The target was a putative pre-16S rRNA nuclease from Bacillota.

Target sequence: MVLLAVDYGDARTGLALCDKGEMLARPAGVIHQLGMDKTVKQVVEFALQNGVEGIVVGLPKNMDGSLGERAEKCQKVARKIAGRLNATSIKVEMFDERSTTISAIQILNEADVRGKKRKDTVDAVAATIILEAYMAWRKRQQPEGEDR

Starting minibinder sequence: QNILEEYKEAMNDYQELIDDLKEFIKDAEKDKDSNKKEIKALKKMLKALIKLLKKAERKFKEIKKEQQ

A model of the two together, with the target as the first chain:
Amino acid sequence: MVLLAVDYGDARTGLALCDKGEMLARPAGVIHQLGMDKTVKQVVEFALQNGVEGIVVGLPKNMDGSLGERAEKCQKVARKIAGRLNATSIKVEMFDERSTTISAIQILNEADVRGKKRKDTVDAVAATIILEAYMAWRKRQQPEGEDR
Amino acid sequence: QNILEEYKEAMNDYQELIDDLKEFIKDAEKDKDSNKKEIKALKKMLKALIKLLKKAERKFKEIKKEQQ
């Protein structure tokens, strides 16, 4: 499937896309929008424009598995995206990404990261890592078989 | 060969991000004491991308060999 990963943030949302074969995750841009509904609209428009078949929204749980404020916002984003796409065959899922790399990205997002390029790079890396992890998880759920 | 081109494009994207992260680490290391957490975080991101690049390079070589 062509998959879109969404790493939602208050100021910026990172996007990553994969190919139909789910072999490669690539950065797909950063949305610079304030406001959940505006971000959701842009994600939906991007998904429709790029032939996306599935959307994965990162679920940034705390390391103990509890939900913080950011995780609750991401849940709202996923529901709003699904609501706008309910007339389509596009599936919307959430993916619990509790890795040391994502934790490191959160540290940088909490720090006053200098420069627009640095912020965009961090967001692009985050979205790409989420999508790669999700694609790897999907392969582990499949019976042995290399059909594409 | 669209699949080989897709791998080349992805490897270029990863390399651009890797190069940016290396530059950010070098800049942050000018004041290691003040930027200790930032350096650690950037290095973790760099390691993850290098791993993705190496995986893509291995798969690219496998596909190219199968087509020869």

All structures and changes in binding described here were computed, and none was measured.

The first trial, L17I, was predicted to weaken binding. Leu17, in the binder's first helix, had packed against target Val125, whereas isoleucine only grazed Pro27, Thr121 and Val125. Branching nearer the backbone probably suited this hydrophobic patch less well. The starting sequence remained the working design.

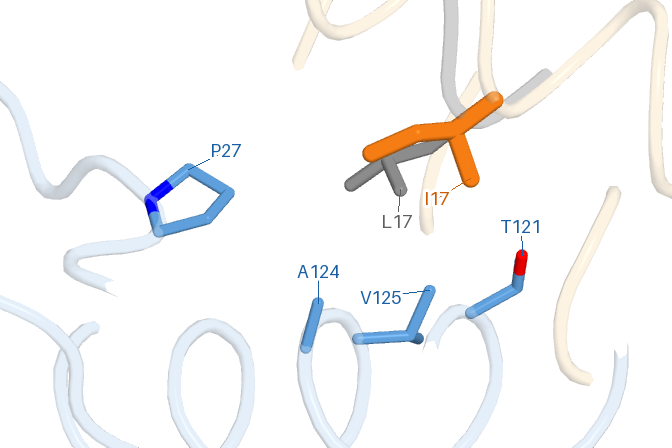
L17I beside target Pro27, Thr121, Ala124 and Val125, with the old side chain gray, the new one orange and target residues blue. Dashes in these pictures mark polar contacts in a single prediction; the text goes by what most predictions agree on, which may be fewer bonds.

Computationally, the binder carrying A10R/L49M/L52F/K59R bound comparably to the working design, and it was not retained. Arg10 kept the contacts with target Leu24 and Arg26 but brought a positive charge close to the latter. In the second helix, Met49 still met target Val125, Phe52 added Thr128 and Ile129 to its contact with Glu132, and Arg59 reached Met23. The added packing may have been offset by repulsion and the loss of binder Glu9's salt bridge to Arg26.

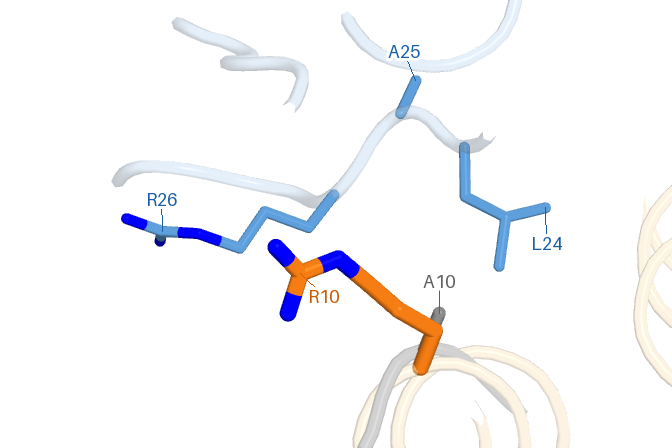
A10R with target Leu24, Ala25 and Arg26.

The L21H/A41S/L42E/K55D variant was a far weaker binder in the prediction and was discarded. It could not be placed reliably on the target, so only the former contacts offered clues. Binder Ala41 and Leu42 had packed against target Leu108, Leu21 had lain at the edge of Val125, and Lys55 had paired with Glu132. Making three nonpolar positions polar while reversing a paired charge was plausibly costly, although no single cause could be isolated.

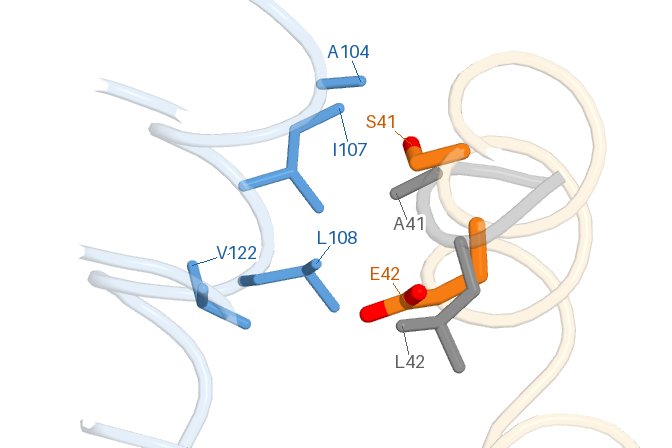
A41S/L42E laid onto the earlier design's pose, with target Ala104, Ile107, Leu108 and Val122.

K44I gave better predicted binding and became the working design. Binder Lys44 had rested on target Ala104, and isoleucine packed against both Ala104 and Thr101. A compact hydrophobic side chain probably matched the methyl groups of this helical surface better than a flexible, charged one. Elsewhere, binder Leu17 gained contact with target Pro27, and binder Phe24 exchanged target Thr121 for Val113.

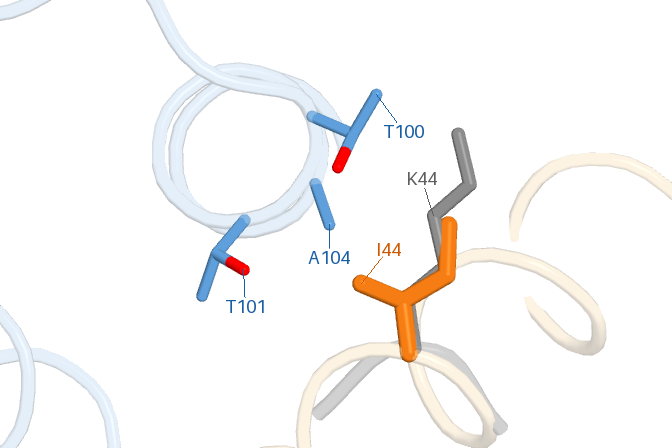
K44I with target Thr100, Thr101 and Ala104.

A10I left predicted affinity essentially unchanged and was not kept. Isoleucine packed against target Leu24 and Arg26, just as alanine had, suggesting that the site had room for a larger side chain but offered little in return.

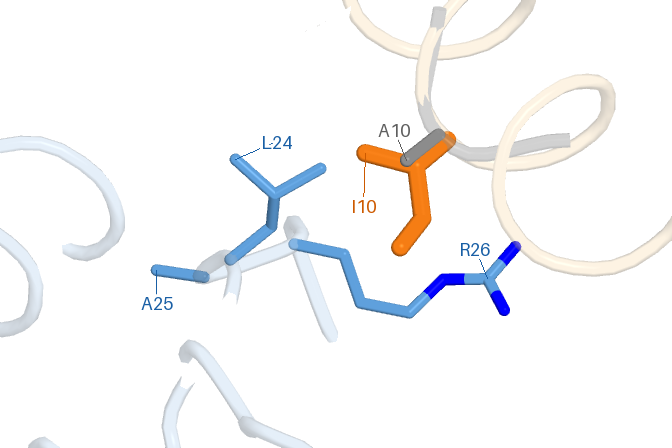
A10I with target Leu24, Ala25 and Arg26.

L17M/F24M/K65R was also expected to leave binding much as it was. Met17 added target Ala124 to the contacts with Pro27 and Val125, while Met24 kept Arg118 and Val122 but lost Val113. Binder position 65 made no lasting contact with either side chain. The small gains and losses may have cancelled, and the working design stood.

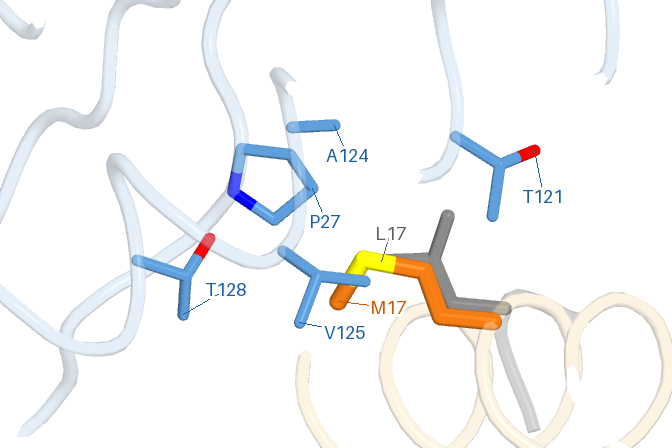
L17M with target Pro27, Thr121, Ala124, Val125 and Thr128.

In the model, E6M/Y7L/F24Q/A41R bound far less favorably than the working design and was set aside. Met6 relieved a like-charge encounter with target Asp19, but the other mutations each gave up packing. Leu7 lost target Met23, Gln24 lost Val113 and Val122, and Arg41 lost Ala104. Polar or charged groups at binder positions 24 and 41 probably suited their hydrophobic neighbors poorly, though the mutations' effects were not separated.

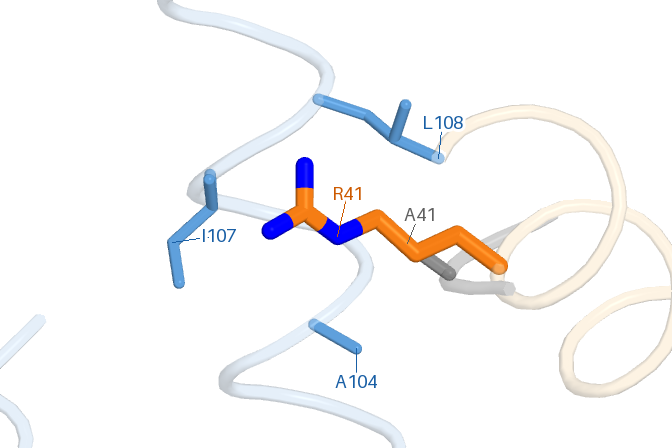
A41R with target Ala104, Ile107 and Leu108.

The Y7I/D19R/D20V/F24M variant was predicted to be a stronger binder and replaced the working design. Ile7 preserved the packing on target Met23 and Leu24, and Met24 lay against Val113 and Arg118. Val20 gave up aspartate's salt bridge to target Lys117 but packed on Arg118 as well as Thr121, while Arg19 placed a like charge near Lys117. Binder Lys55 and Ala56 also settled against target Leu24, with Lys55 hydrogen bonding to the backbone of Met23. Better packing may have outweighed the poorer charge pairing, but no one mutation could be credited.

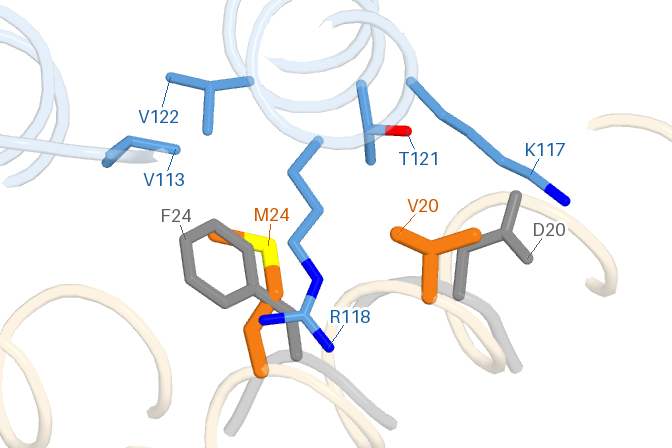
F24M/D20V with target Val113, Lys117, Arg118, Thr121 and Val122.

With E9D, modelled binding was about the same, and glutamate was retained. The shorter aspartate scarcely reached target Arg26, with which Glu9 had formed a salt bridge. That pair therefore seemed to contribute little, perhaps because binder Asp13 also engaged Arg26.

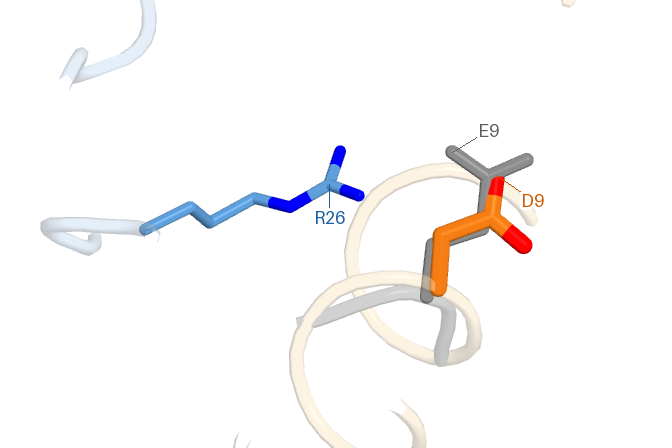
E9D with target Arg26.

A56Y sharply lowered predicted affinity and was rejected. Tyrosine kept alanine's contact with target Leu24 and added hydrogen bonds to Glu132 and the backbone of Ala25. However, neighboring binder Lys55 lost both its packing on Leu24 and its hydrogen bond to Met23. The bulky ring probably disturbed the close fit against this target loop, at a cost the new bonds could not repay.

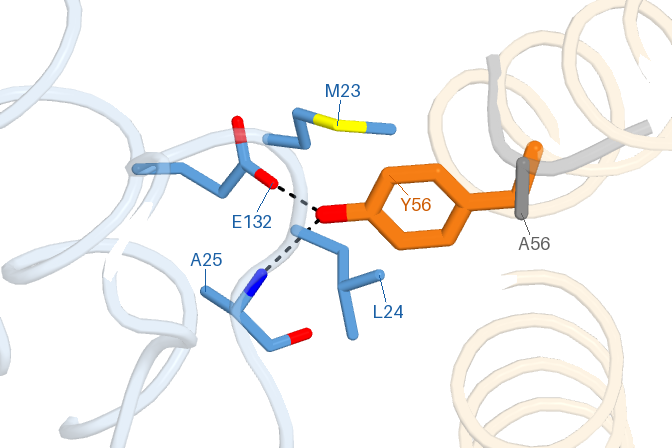
A56Y with target Met23, Leu24, Ala25 and Glu132.

I7V/D27K/L52E/A56I was expected to weaken binding greatly, and the working design was unchanged. Lys27 replaced a salt bridge to target Arg118 with a like charge near Arg114, and Glu52 set an acid against target Glu132. The smaller Val7 lost target Met23 and only brushed Leu24. Ile56 still packed on Leu24, but binder Lys55 again lost its hold on the loop. Repulsion, lost packing and crowding could all have contributed.

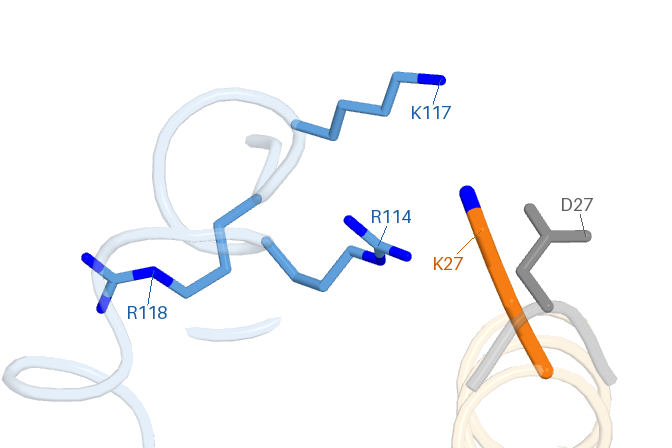
D27K with target Arg114, Lys117 and Arg118.

Computationally, the binder carrying A10I/L17M/M45N compared favorably with the working design and succeeded it. Ile10 reached target Leu24, which alanine no longer touched, and Met17 added Ala124 to Pro27, Thr121 and Val125. Asn45 kept target Val125 and gained Ile129 but gave up Ile105, Leu108 and Val122, a trade with no obvious chemical advantage. Binder Glu16 and Val20 also packed against target Lys117. Since A10I and L17M had both appeared in neutral trials, the gain may have depended on the combination or on the mutations adopted since.

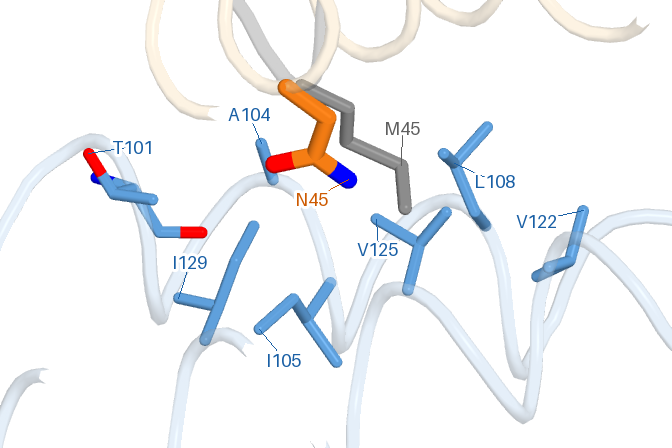
M45N with target Thr101, Ala104, Ile105, Leu108, Val122, Val125 and Ile129.

The K59A variant was an equivalent binder in the prediction and was not adopted. Binder Lys59 had packed on target Met23, which alanine hardly reached, so this peripheral contact appeared dispensable.

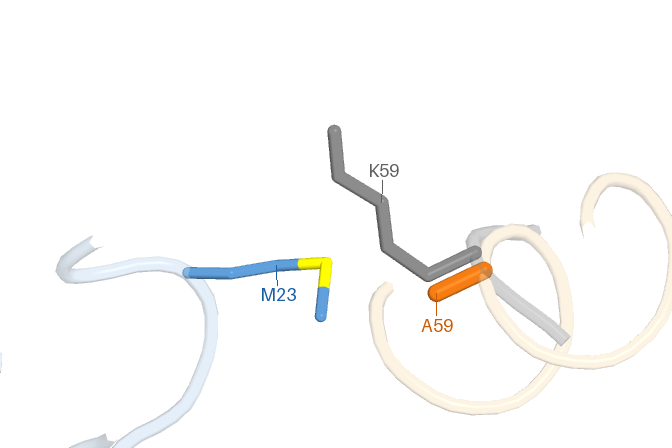
K59A with target Met23.

E23Q likewise made little difference to predicted binding and was dropped. Both glutamate and glutamine lay at the margin of target Arg118, so removing the charge presumably sacrificed little attraction.

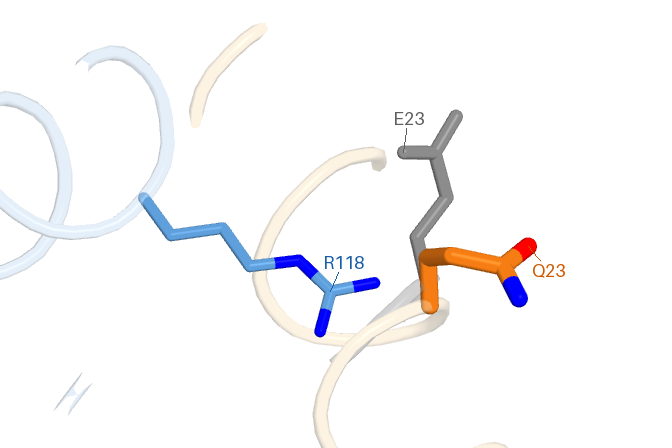
E23Q with target Arg118.

A41L caused a large fall in predicted affinity and was discarded. Binder Ala41 had nestled among target Ala104, Ile107 and Leu108, whereas leucine packed only on Ile107. Binder Ile44 lost target Ala104, and binder Glu16 and Val20 lost their packing on target Lys117. Because leucine is also nonpolar, size was the likely problem, with the larger side chain holding the helices apart.

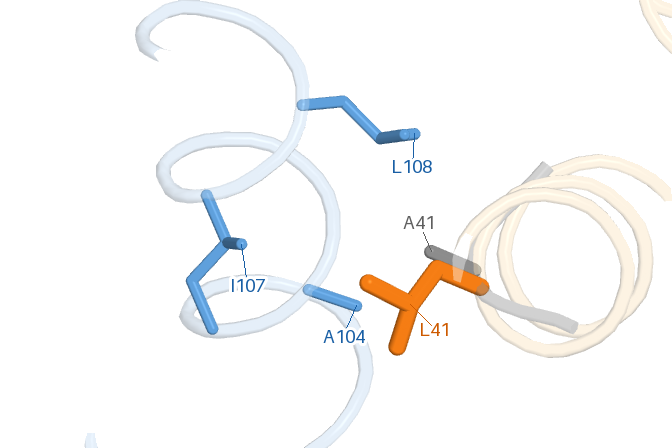
A41L with target Ala104, Ile107 and Leu108.

K37E/A41L/L52F was also expected to weaken binding severely and was not carried forward. Glu37 lost lysine's faint contact with target Ile107, and Phe52 added Ile129 to its contact with Glu132. Leu41 again failed to reach target Leu108, and binder Ile44 lost target Thr101. A41L alone had been enough for a large predicted loss, so it was the probable cause, and its companions did not rescue it.

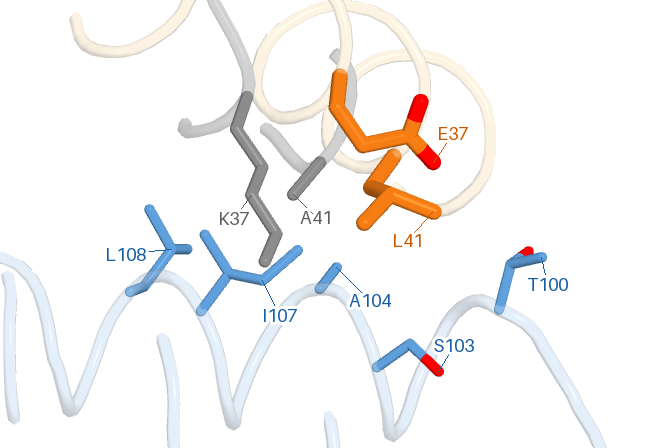
A41L/K37E with target Thr100, Ser103, Ala104, Ile107 and Leu108.

In the model, D13E/N45M/L52M bound comparably to the working design, which was kept. Glu13 preserved the salt bridge to target Arg26 and the packing on Pro27. Met45 regained target Ile105 and Leu108, and Met52 added Thr128. These extra contacts brought no net predicted gain, which suggested that position 45 tolerated either side chain and cast doubt on asparagine as the source of the earlier improvement.

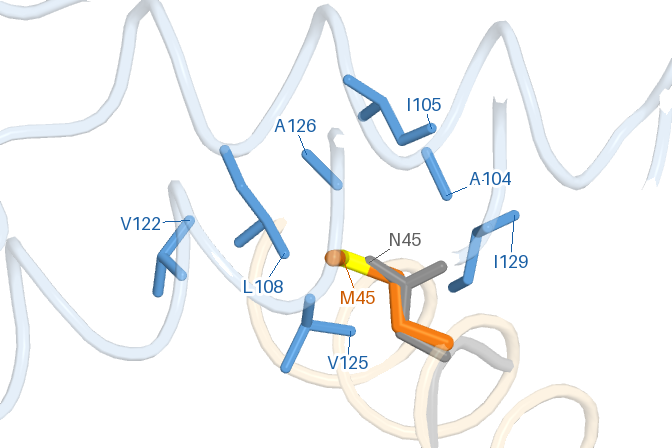
N45M with target Ala104, Ile105, Leu108, Val122, Val125, Ala126 and Ile129.

The R19N variant was predicted to be an equivalent binder and was not retained. Asparagine removed the like charge near target Lys117 and made no stable contact of its own. Either the repulsion had been weak, or its relief was offset as binder Glu16 lost its packing on Lys117 and binder Ile7 lost target Met23.

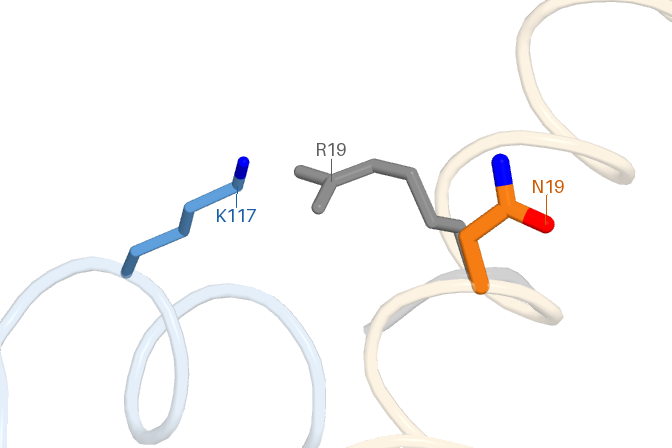
R19N with target Lys117.

The best design overall thus carried Y7I/A10I/L17M/D19R/D20V/F24M/K44I/M45N. It was predicted to bind far better than the starting sequence, with a confidently modelled interface.

Final sequence: QNILEEIKEIMNDYQEMIRVLKEMIKDAEKDKDSNKKEIKALKINLKALIKLLKKAERKFKEIKKEQQ

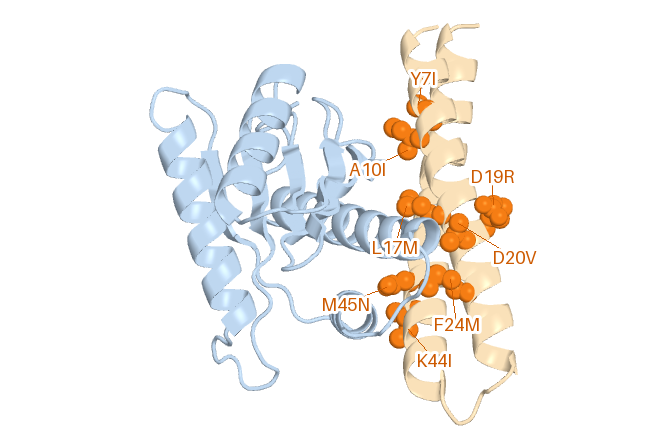
The final complex, with the target pale blue, the binder pale orange and side chains that differ from the start as orange spheres.

Taken together, the predictions favored nonpolar side chains sized to their sites. On the binder's first helix, Ile7 and Ile10 covered target Leu24, leucine or methionine at position 17 lay on Pro27 and Val125, and Val20 and Met24 packed around Arg118. On the second helix, isoleucine at position 44, against target Thr101 and Ala104, was the only mutation predicted to help on its own. Binder Leu42, Ala48 and Leu49 completed the packing on target Leu108, Ile129 and Val125. Alanine was favored at position 41, beside target Ala104, Ile107 and Leu108, and at position 56, against target Leu24.

Around this core, the favored designs kept acids at binder positions 13 and 27 for target Arg26 and Arg118, and lysine at position 55 for Glu132 and the Met23 backbone, although none of these was tested alone. Binder positions 9, 10, 19, 23 and 59 tolerated the single mutations tried. The predictions argued most clearly against bulk at positions 41 and 56 and against isoleucine at position 17. Less certainly, they disfavored polar residues at positions 24 and 42, a positive charge at position 27, and acids facing target Glu132.